The target is a BFN domain-containing protein from Trueperaceae, and the sequence used may be a single domain of it. The site spans a largely nonpolar helix face, neighboring strands and several loops bearing acidic residues.

Target sequence: MIAASLEDIAVAGDGNQFLALLKTDAGSILPIFIDAFQAISISAGRSGDDPGRPMTHDLILSMIELFGAKIDRIEITDIVEGVYFAMLVIERQGVNFEIDARPSDALAVAVRSQAPILIAEHVVEQNALVDDYGGNAFEA

The starting design is a helical minibinder of 77 residues: SYREFARAGRRQLVEAYRSEESRREVLRAAREIAELSKEQRRELLREAREAGNPDGVYGLLFAFVIADSIRRRRAAQ

This is the structural model for those sequences.
């Protein structure tokens, strides 16, 4: 597992594509496509912007905490046919539980809980970009 | 203006993504928001919350995502 952080959420494709950019400790960037509502949740959770009502990912954390658990970490575990797989690792009373999740939902939870983000080595080696991958999406 | 966009609902957020004209309006609003400080954005969001317009709040949050992307791209050039 390689440690990573959410570097940025990029907008691409004439403003209709969103990418979560995960920067690895080695400095490479793993871009993961997300939809607009997922981008909103990740961005708001990261910035602390208050929409006045809990978002879905706020509710998820409240439920986890109500049951006496906490987020230990998230993992980006695999990519199969262009689809990334993620895992929420939840700890309760010294025991870890693994829950399959979309990367976008795992990230939205991680930014709110400040949980570590890990990526499987084979995912980084085969899919991460060396530099700034992104050129620019907007040509306004 | 970005204030007019802030009154738009969540459905207009989806429509902005499907319509070229609406998408251009969203991008124009996001460019204006990109010039705002963090405190100014927080105030704009607060105003939308106090107006009791939850769809406008989400419209602003969407514009913030796009505005941040614009700012980061300008800083990288």
């Amino acid at each position: 597992m390689i440690a990573a952080s959410l570097e940025d959420i990029a907008v691409a494709g004439d403003g209709n594509q969103f990418l979560a950019l995960l920067k690895t400790d080695a400095g490479s960037i793993l871009p993961i496509f997300i939809d607009a509502f997922q981008a909103i949740s990740i961005s708001a959770g990261r910035s602390g912007d208050d929409p006045g009502r809990p978002m879905t990912h706020d509710l998820i954390l409240s439920m986890i905490e109500l049951f006496g658990a906490k987020i230990d970490r998230i993992e980006i575990t695999d990519i199969v046919e262009g689809v990334y797989f993620a895992m929420l690792v939840i700890e309760r009373q010294g025991v870890n539980f693994e829950i399959d999740a979309r990367p976008s939902d795992a990230l939205a939870v991680a930014v709110r809980s400040q949980a570590p983000i890990l990526i499987a080595e084979h995912v980084v080696e085969q899919n991460a970009l060396v530099d700034d991958y992104g050129g620019n999406a907007f040509e306004a | 203006s970005y204030r007019e966009f802030a009154r738009a609902g969540r459905r207009q957020l989806v429509e902005a993504y499907r319509s070229e004209e609406s998408r251009r309006e969203v991008l124009r609003a996001a460019r204006e928001i990109a010039e705002l400080s963090k405190e100014q954005r927080r105030e704009l969001l607060r105003e939308a919350r106090e107006a009791g317009n939850p769809d406008g709040v989400y419209g602003l949050l969407f514009a913030f995502v796009i505005a941040d992307s614009i700012r980061r791209r300008r800083a990288a050039q």

All structures and effects on binding described here are computed rather than measured. Each mutant is compared with its parent, the best design up to that point.

At the start, binder helix 2 lies against target F37, while L61, F62 and V65 of binder helix 5 gather around target I40. Binder helix 4 meets the target loop from D49 to G52, and the far end of helix 5 reaches the target strand carrying D8.

L45F+V65A is predicted to destabilize the complex greatly, and the parent is kept. In the parent, L45 of helix 4 touches target D49, and V65 fits against target F18, A39 and I40. The mutant cannot be placed reliably on the target. Alanine may leave a gap in this nonpolar patch, or phenylalanine may crowd the loop.

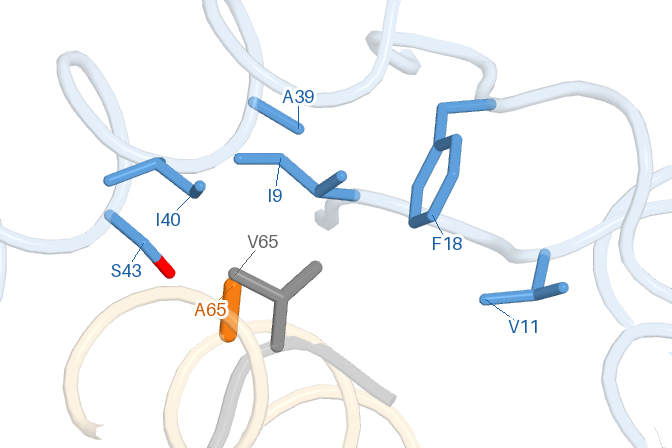
Binder V65A beside target F18, A39 and I40, with the old side chain in gray, the new one in orange and target residues in blue. The close-ups each come from a single predicted structure, whose polar contacts are dashed; a bond that most other predictions lack is treated as absent in the text.

R49D+Y58F is less likely to bind, by the model, and is dropped. Binder R49 hydrogen-bonds to the backbone of target D50 and lies along P51 and G52, while binder Y58 touches target M55. No dependable arrangement emerges for the mutant. A short, negative aspartate plausibly suits this acidic loop poorly, although the lost tyrosine hydroxyl could also matter.

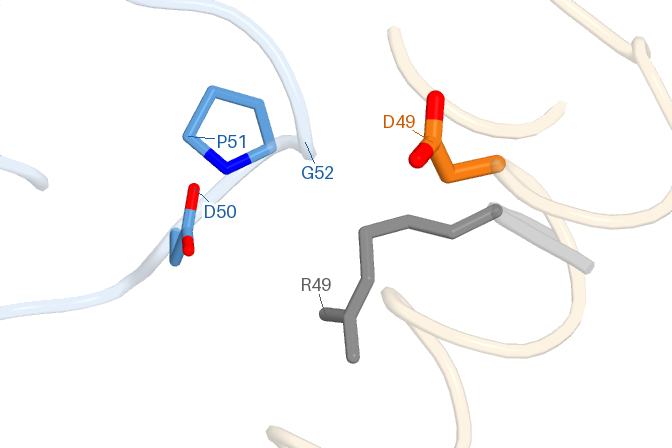
Binder R49D with target D50, P51 and G52.

L13M+Y17F, in helix 2, leaves predicted binding about the same and is not adopted. Binder M13 keeps the contact with target F37 and adds I40. Binder F17 loses the tyrosine's hydrogen bond to the target G15 backbone, stays against N16 and reaches F18 and A36. The added nonpolar packing may offset the lost bond.

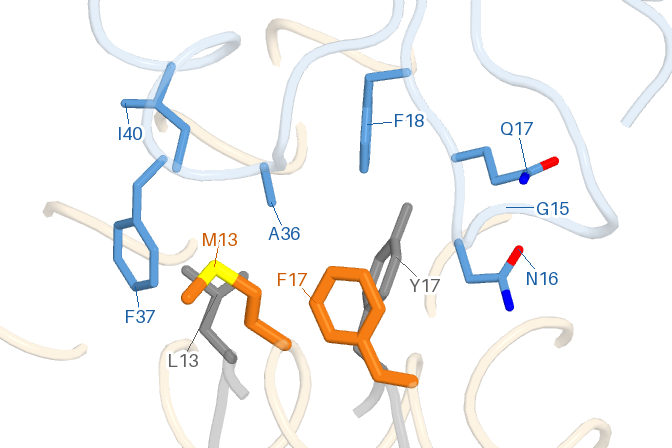
Binder L13M+Y17F with target G15, N16, F18, A36, F37 and I40.

The L45R+R49Y mutant is predicted to bind worse, so the parent stands. Both substitutions alter the face of helix 4 that meets target D49 to G52, and the model gives no trustworthy placement afterward. Tyrosine may fail to reproduce the arginine's backbone hydrogen bond, and a positive charge at binder position 45 does not appear to compensate.

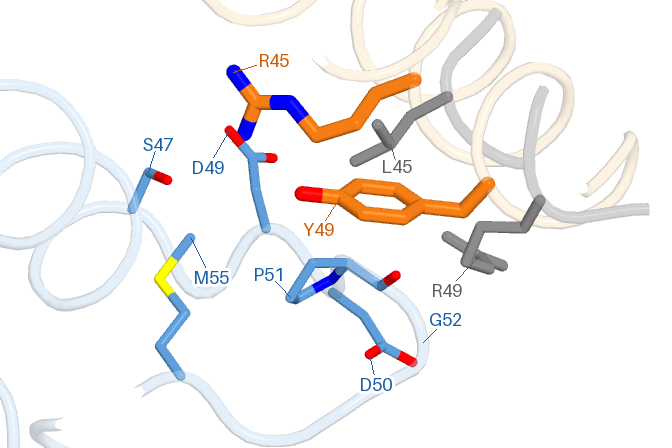
Binder L45R+R49Y laid onto the parent's pose, with target D49, D50, P51 and G52.

R72K+R73F, late in helix 5, is predicted to destabilize the complex and is discarded. In the parent, R72 forms a salt bridge with target D8, and R73 hydrogen-bonds to the target V11 backbone and touches A137. The mutant's contacts are uncertain. Lysine retains the charge with a shorter reach, whereas phenylalanine gives up both charge and side-chain hydrogen bonding, and either change could contribute.

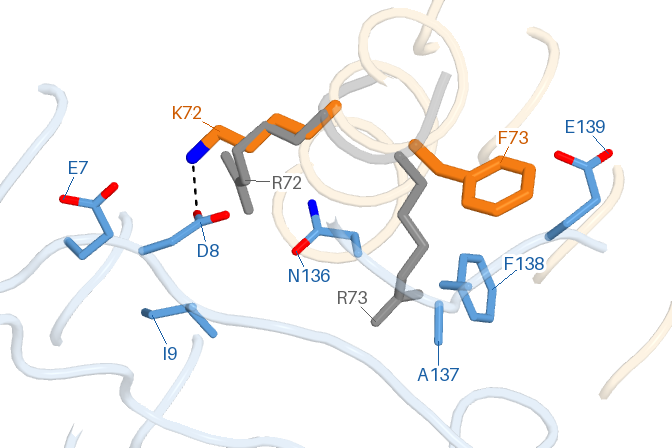
Binder R72K+R73F near target D8, A137 and E139.

With K38R+L61H, the model finds binding less likely, and the parent remains. Binder K38 in helix 4 has no persistent target contact, but L61 rests on target I40. A polar histidine against that hydrophobic side chain is a plausible cause, though the mutant has no reliable pose and neither substitution is tested alone.

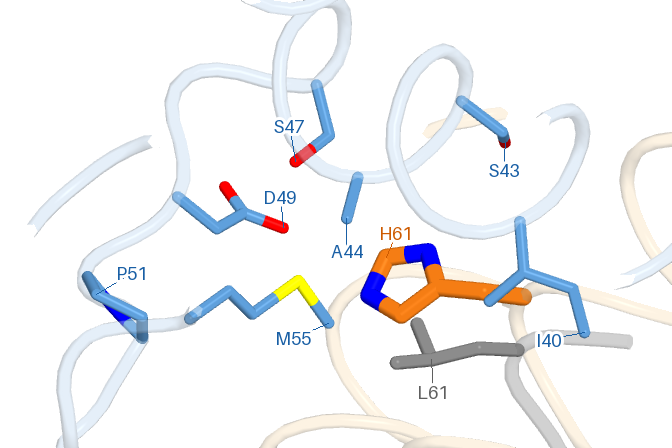
Binder L61H with target I40, S43, A44 and D49.

R10Y+R72H is predicted to bind better and becomes the parent. In helix 2, binder R10 touches only target F37, whereas Y10 covers A36, F37 and I40, as suits an aromatic ring on a nonpolar surface. Binder H72 trades the salt bridge with target D8 for a hydrogen bond to E7 and lies against both residues. Elsewhere, binder L61 gains target D49, binder L13 leaves target F37, and binder Y17 shifts from target N16 to V11. The benefit cannot be divided between the substitutions here.

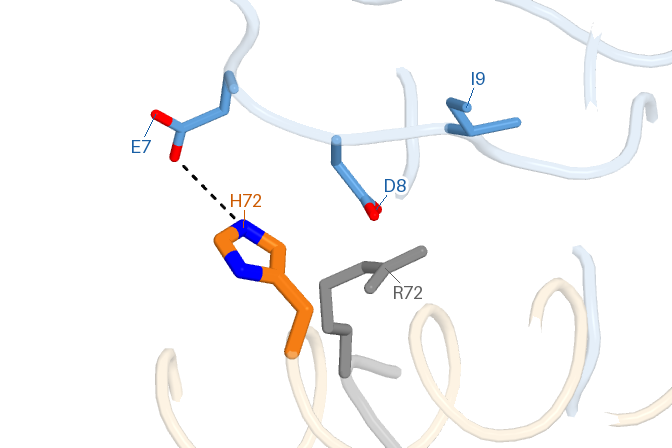
Binder R72H with target E7, D8 and I9.

Y17L is predicted to stabilize the complex and is carried forward. The parent's tyrosine touches target V11, G15 and F138, while leucine retains only G15, and binder V65 also loses target F18. These reduced contacts do not explain the gain. Leucine's greater preference for helices may play a part.

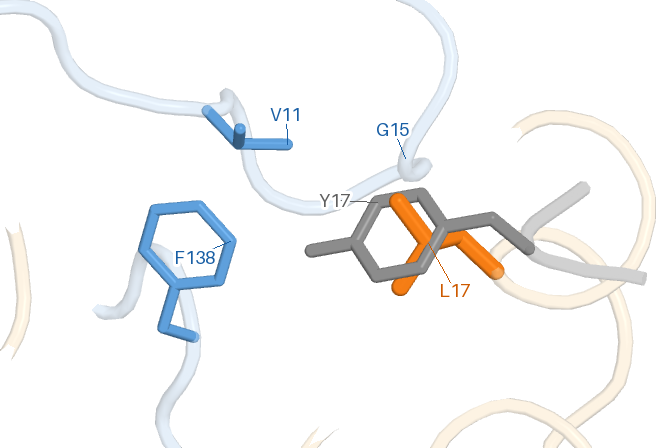
Binder Y17L with target V11, G15 and F138.

L27I+S69E is predicted to bind far worse and is rejected. In helix 3, binder I27 loses the leucine's contact with target F138. In helix 5, binder E69 keeps the serine's contact with target F138 and adds A10 and V11, but it brings a negative charge close to target D8. The hydrogen bond from binder H72 to target E7 disappears, as does the parent's salt bridge from R73 to target E139. Charge repulsion and lost packing are both reasonable explanations.

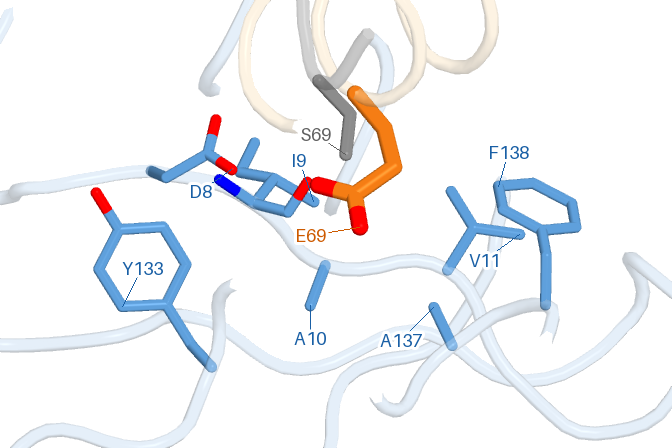
Binder S69E with target D8, A10, V11 and F138.

G56A+A63L is more likely to bind, by the model, and both substitutions are retained. Neither helix 5 position is in steady contact with the target before or after. Binder S69 gains a hydrogen bond to target D8, while binder R73 loses its salt bridge with target E139. The effect is presumably indirect, perhaps through a firmer helix or better packing within the binder.

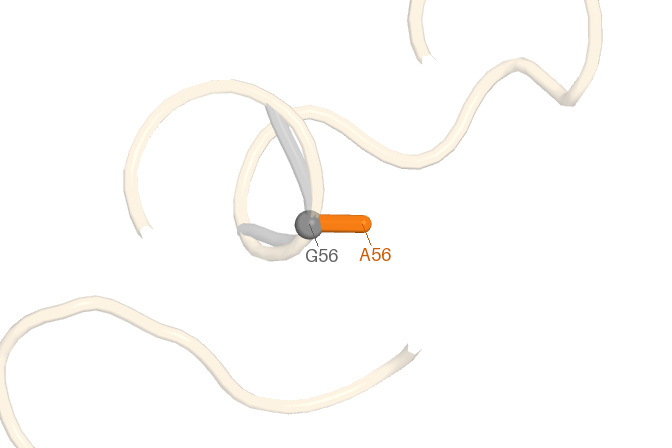
Binder G56A, with no target residue near enough to be drawn.

S19D makes no appreciable difference to predicted binding, and the parent is unchanged. The position lies in a binder loop, where neither serine nor aspartate engages the target consistently.

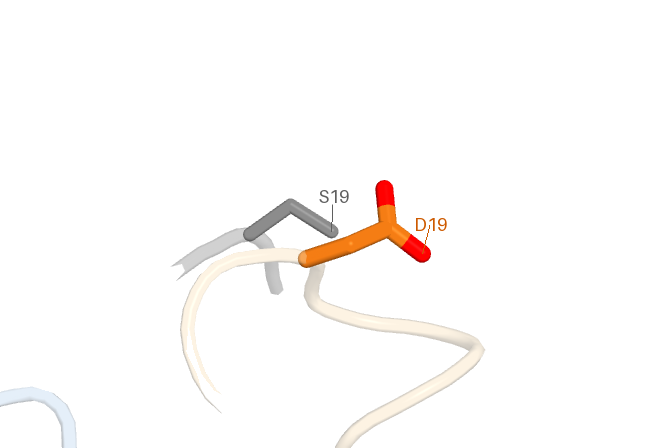
Binder S19D, with no target residue within drawing range.

S19D+P54E is predicted to stabilize the complex, making this mutant the new parent. Neither position holds a target contact before or after, but binder R73 regains its salt bridge with target E139. Because S19D alone is neutral, the gain points to P54E, early in helix 5, acting alone or together with D19. How it acts is not evident from the contacts.

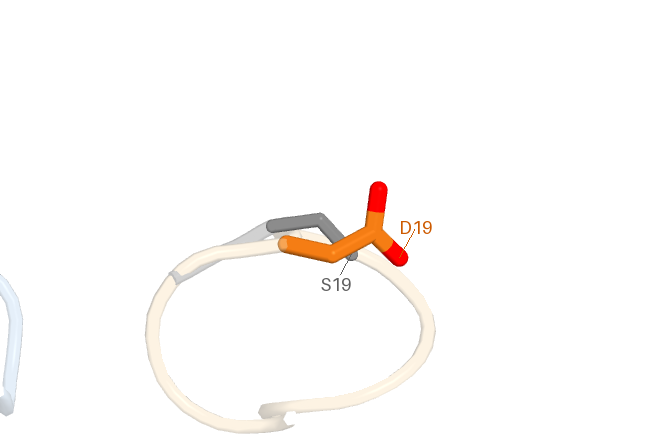
Binder S19D in the S19D+P54E mutant, with no target residue close enough to show.

L17R+H72V is far less likely to bind, by the model, and is set aside. Binder R17 loses the leucine's packing against target G15 and F138. Binder V72 still touches target D8 but cannot hydrogen-bond to E7, and the bond from binder S69 to target D8 also goes. Separate parts of the interface are disturbed, and either could account for the result.

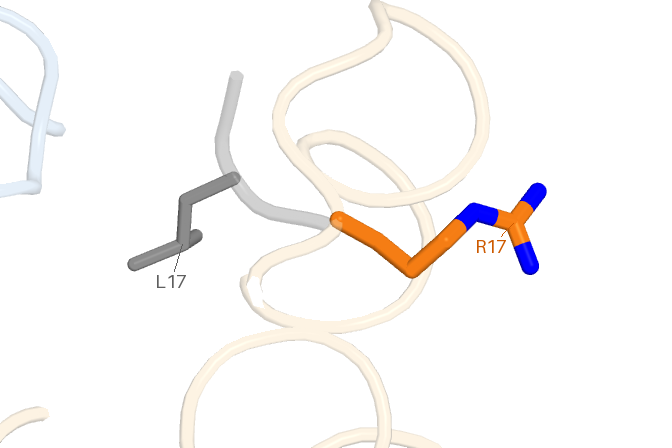
Binder L17R, with the parent laid onto the new pose and no target residue near enough to be drawn.

For L17F+H72R, the prediction is a strongly destabilized complex, so the parent is kept. Binder F17 touches target V11, G15 and F18 but not F138. Binder R72 restores the salt bridge with target D8, yet loses the bond to E7 and approaches the positive target R46. Binder S69 again loses its bond to target D8. Repulsion may outweigh the salt bridge, and a penalty for the ring would agree with the earlier preference for leucine over tyrosine.

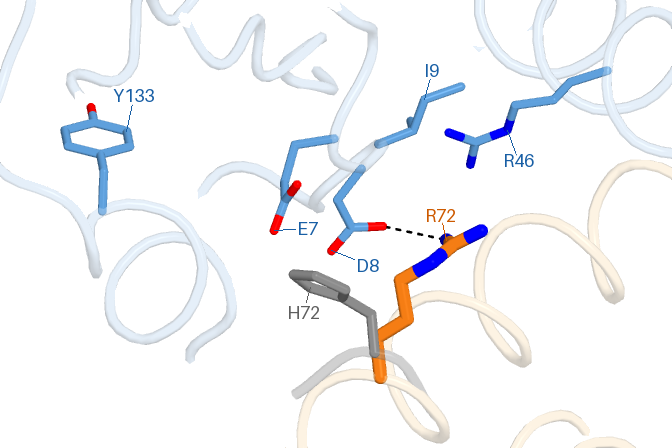
Binder H72R with target E7, D8 and R46.

R49L+R73V is predicted to bind much worse and is not retained. Binder L49 still lies along target P51 and G52 but cannot donate the hydrogen bond to the D50 backbone. Binder V73 loses the contact with target N136 and the salt bridge with E139, and binder R23 and L27 come away from target F138. These loops appear to favor long, polar partners, although the arginines are not tested separately.

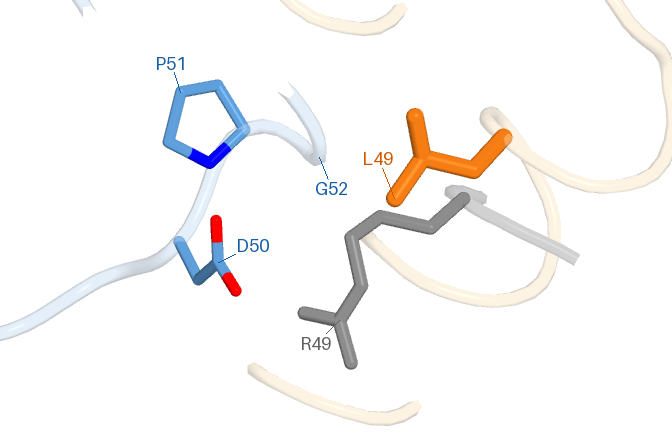
Binder R49L with target D50, P51 and G52.

Y10K alone is predicted to destabilize the complex severely, and the tyrosine stays. Binder K10 keeps target I40 but gives up A36 and F37, and the salt bridge from binder R73 to target E139 is also lost. Together with the earlier replacement of arginine, this suggests that the target helix prefers a broad ring here to a flexible, charged chain.

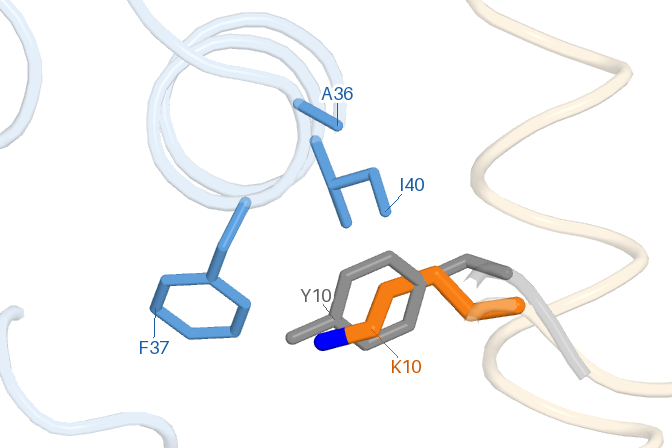
Binder Y10K with target A36, F37 and I40.

The F64P mutant is much less likely to bind, by the model, and is dropped. Binder F64 touches target D49 in the parent, and the mutant cannot be positioned with confidence. Proline lacks a backbone amide hydrogen and probably distorts the middle of helix 5, which carries much of the interface.

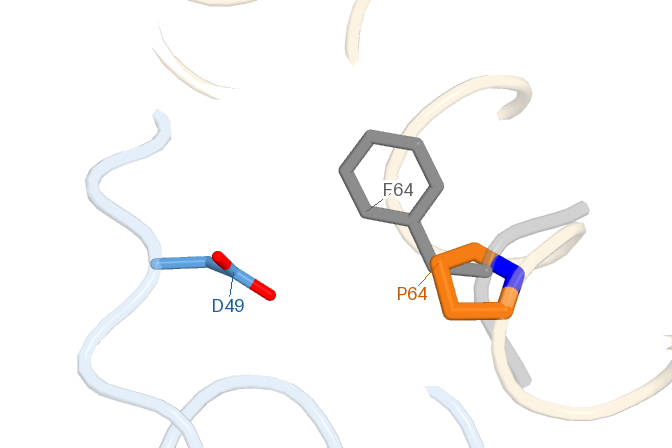
Binder F64P laid onto the parent's pose, with target D49.

The best design overall is R10Y+Y17L+S19D+P54E+G56A+A63L+R72H. It is predicted to bind far better than the starting design, and its interface is modelled with confidence.

Final sequence: SYREFARAGYRQLVEALRDEESRREVLRAAREIAELSKEQRRELLREAREAGNEDAVYGLLFLFVIADSIRHRRAAQ

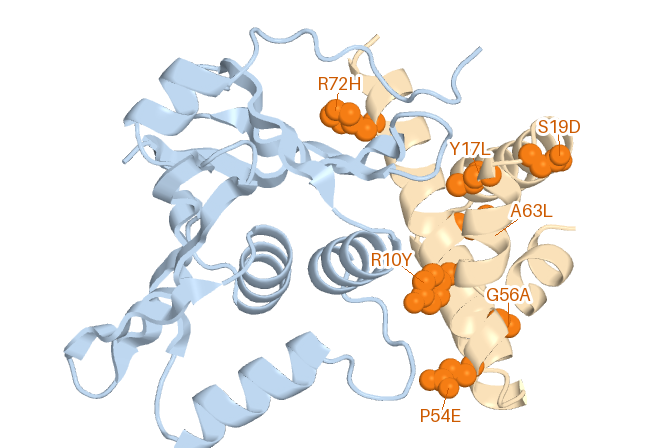
The whole final complex, with the target in pale blue, the binder in pale orange and side chains that differ from the start as orange spheres.

Against this target, the predictions favor a hydrophobic center around target F37 and I40, covered by an aromatic ring at binder position 10 and by binder Y58, L61, F62 and V65. Leucines at binder positions 17 and 27 suit the region around target F138. At the edges, the favored side chains are polar: binder R49 for the target D50 backbone, binder S69 and H72 for target D8 and E7, and binder R73 for target E139. Helix 5 also appears to benefit from substitutions away from the contact surface. Most of these preferences rest on modelled contacts and paired substitutions, with the most direct evidence at binder positions 10, 17 and 64.

The predictions disfavor lysine at binder position 10 and proline in the middle of helix 5. With less certainty, they also argue against smaller or polar side chains in the hydrophobic center, removal of the arginines that hold the target loops, and like charges beside target D8 or R46.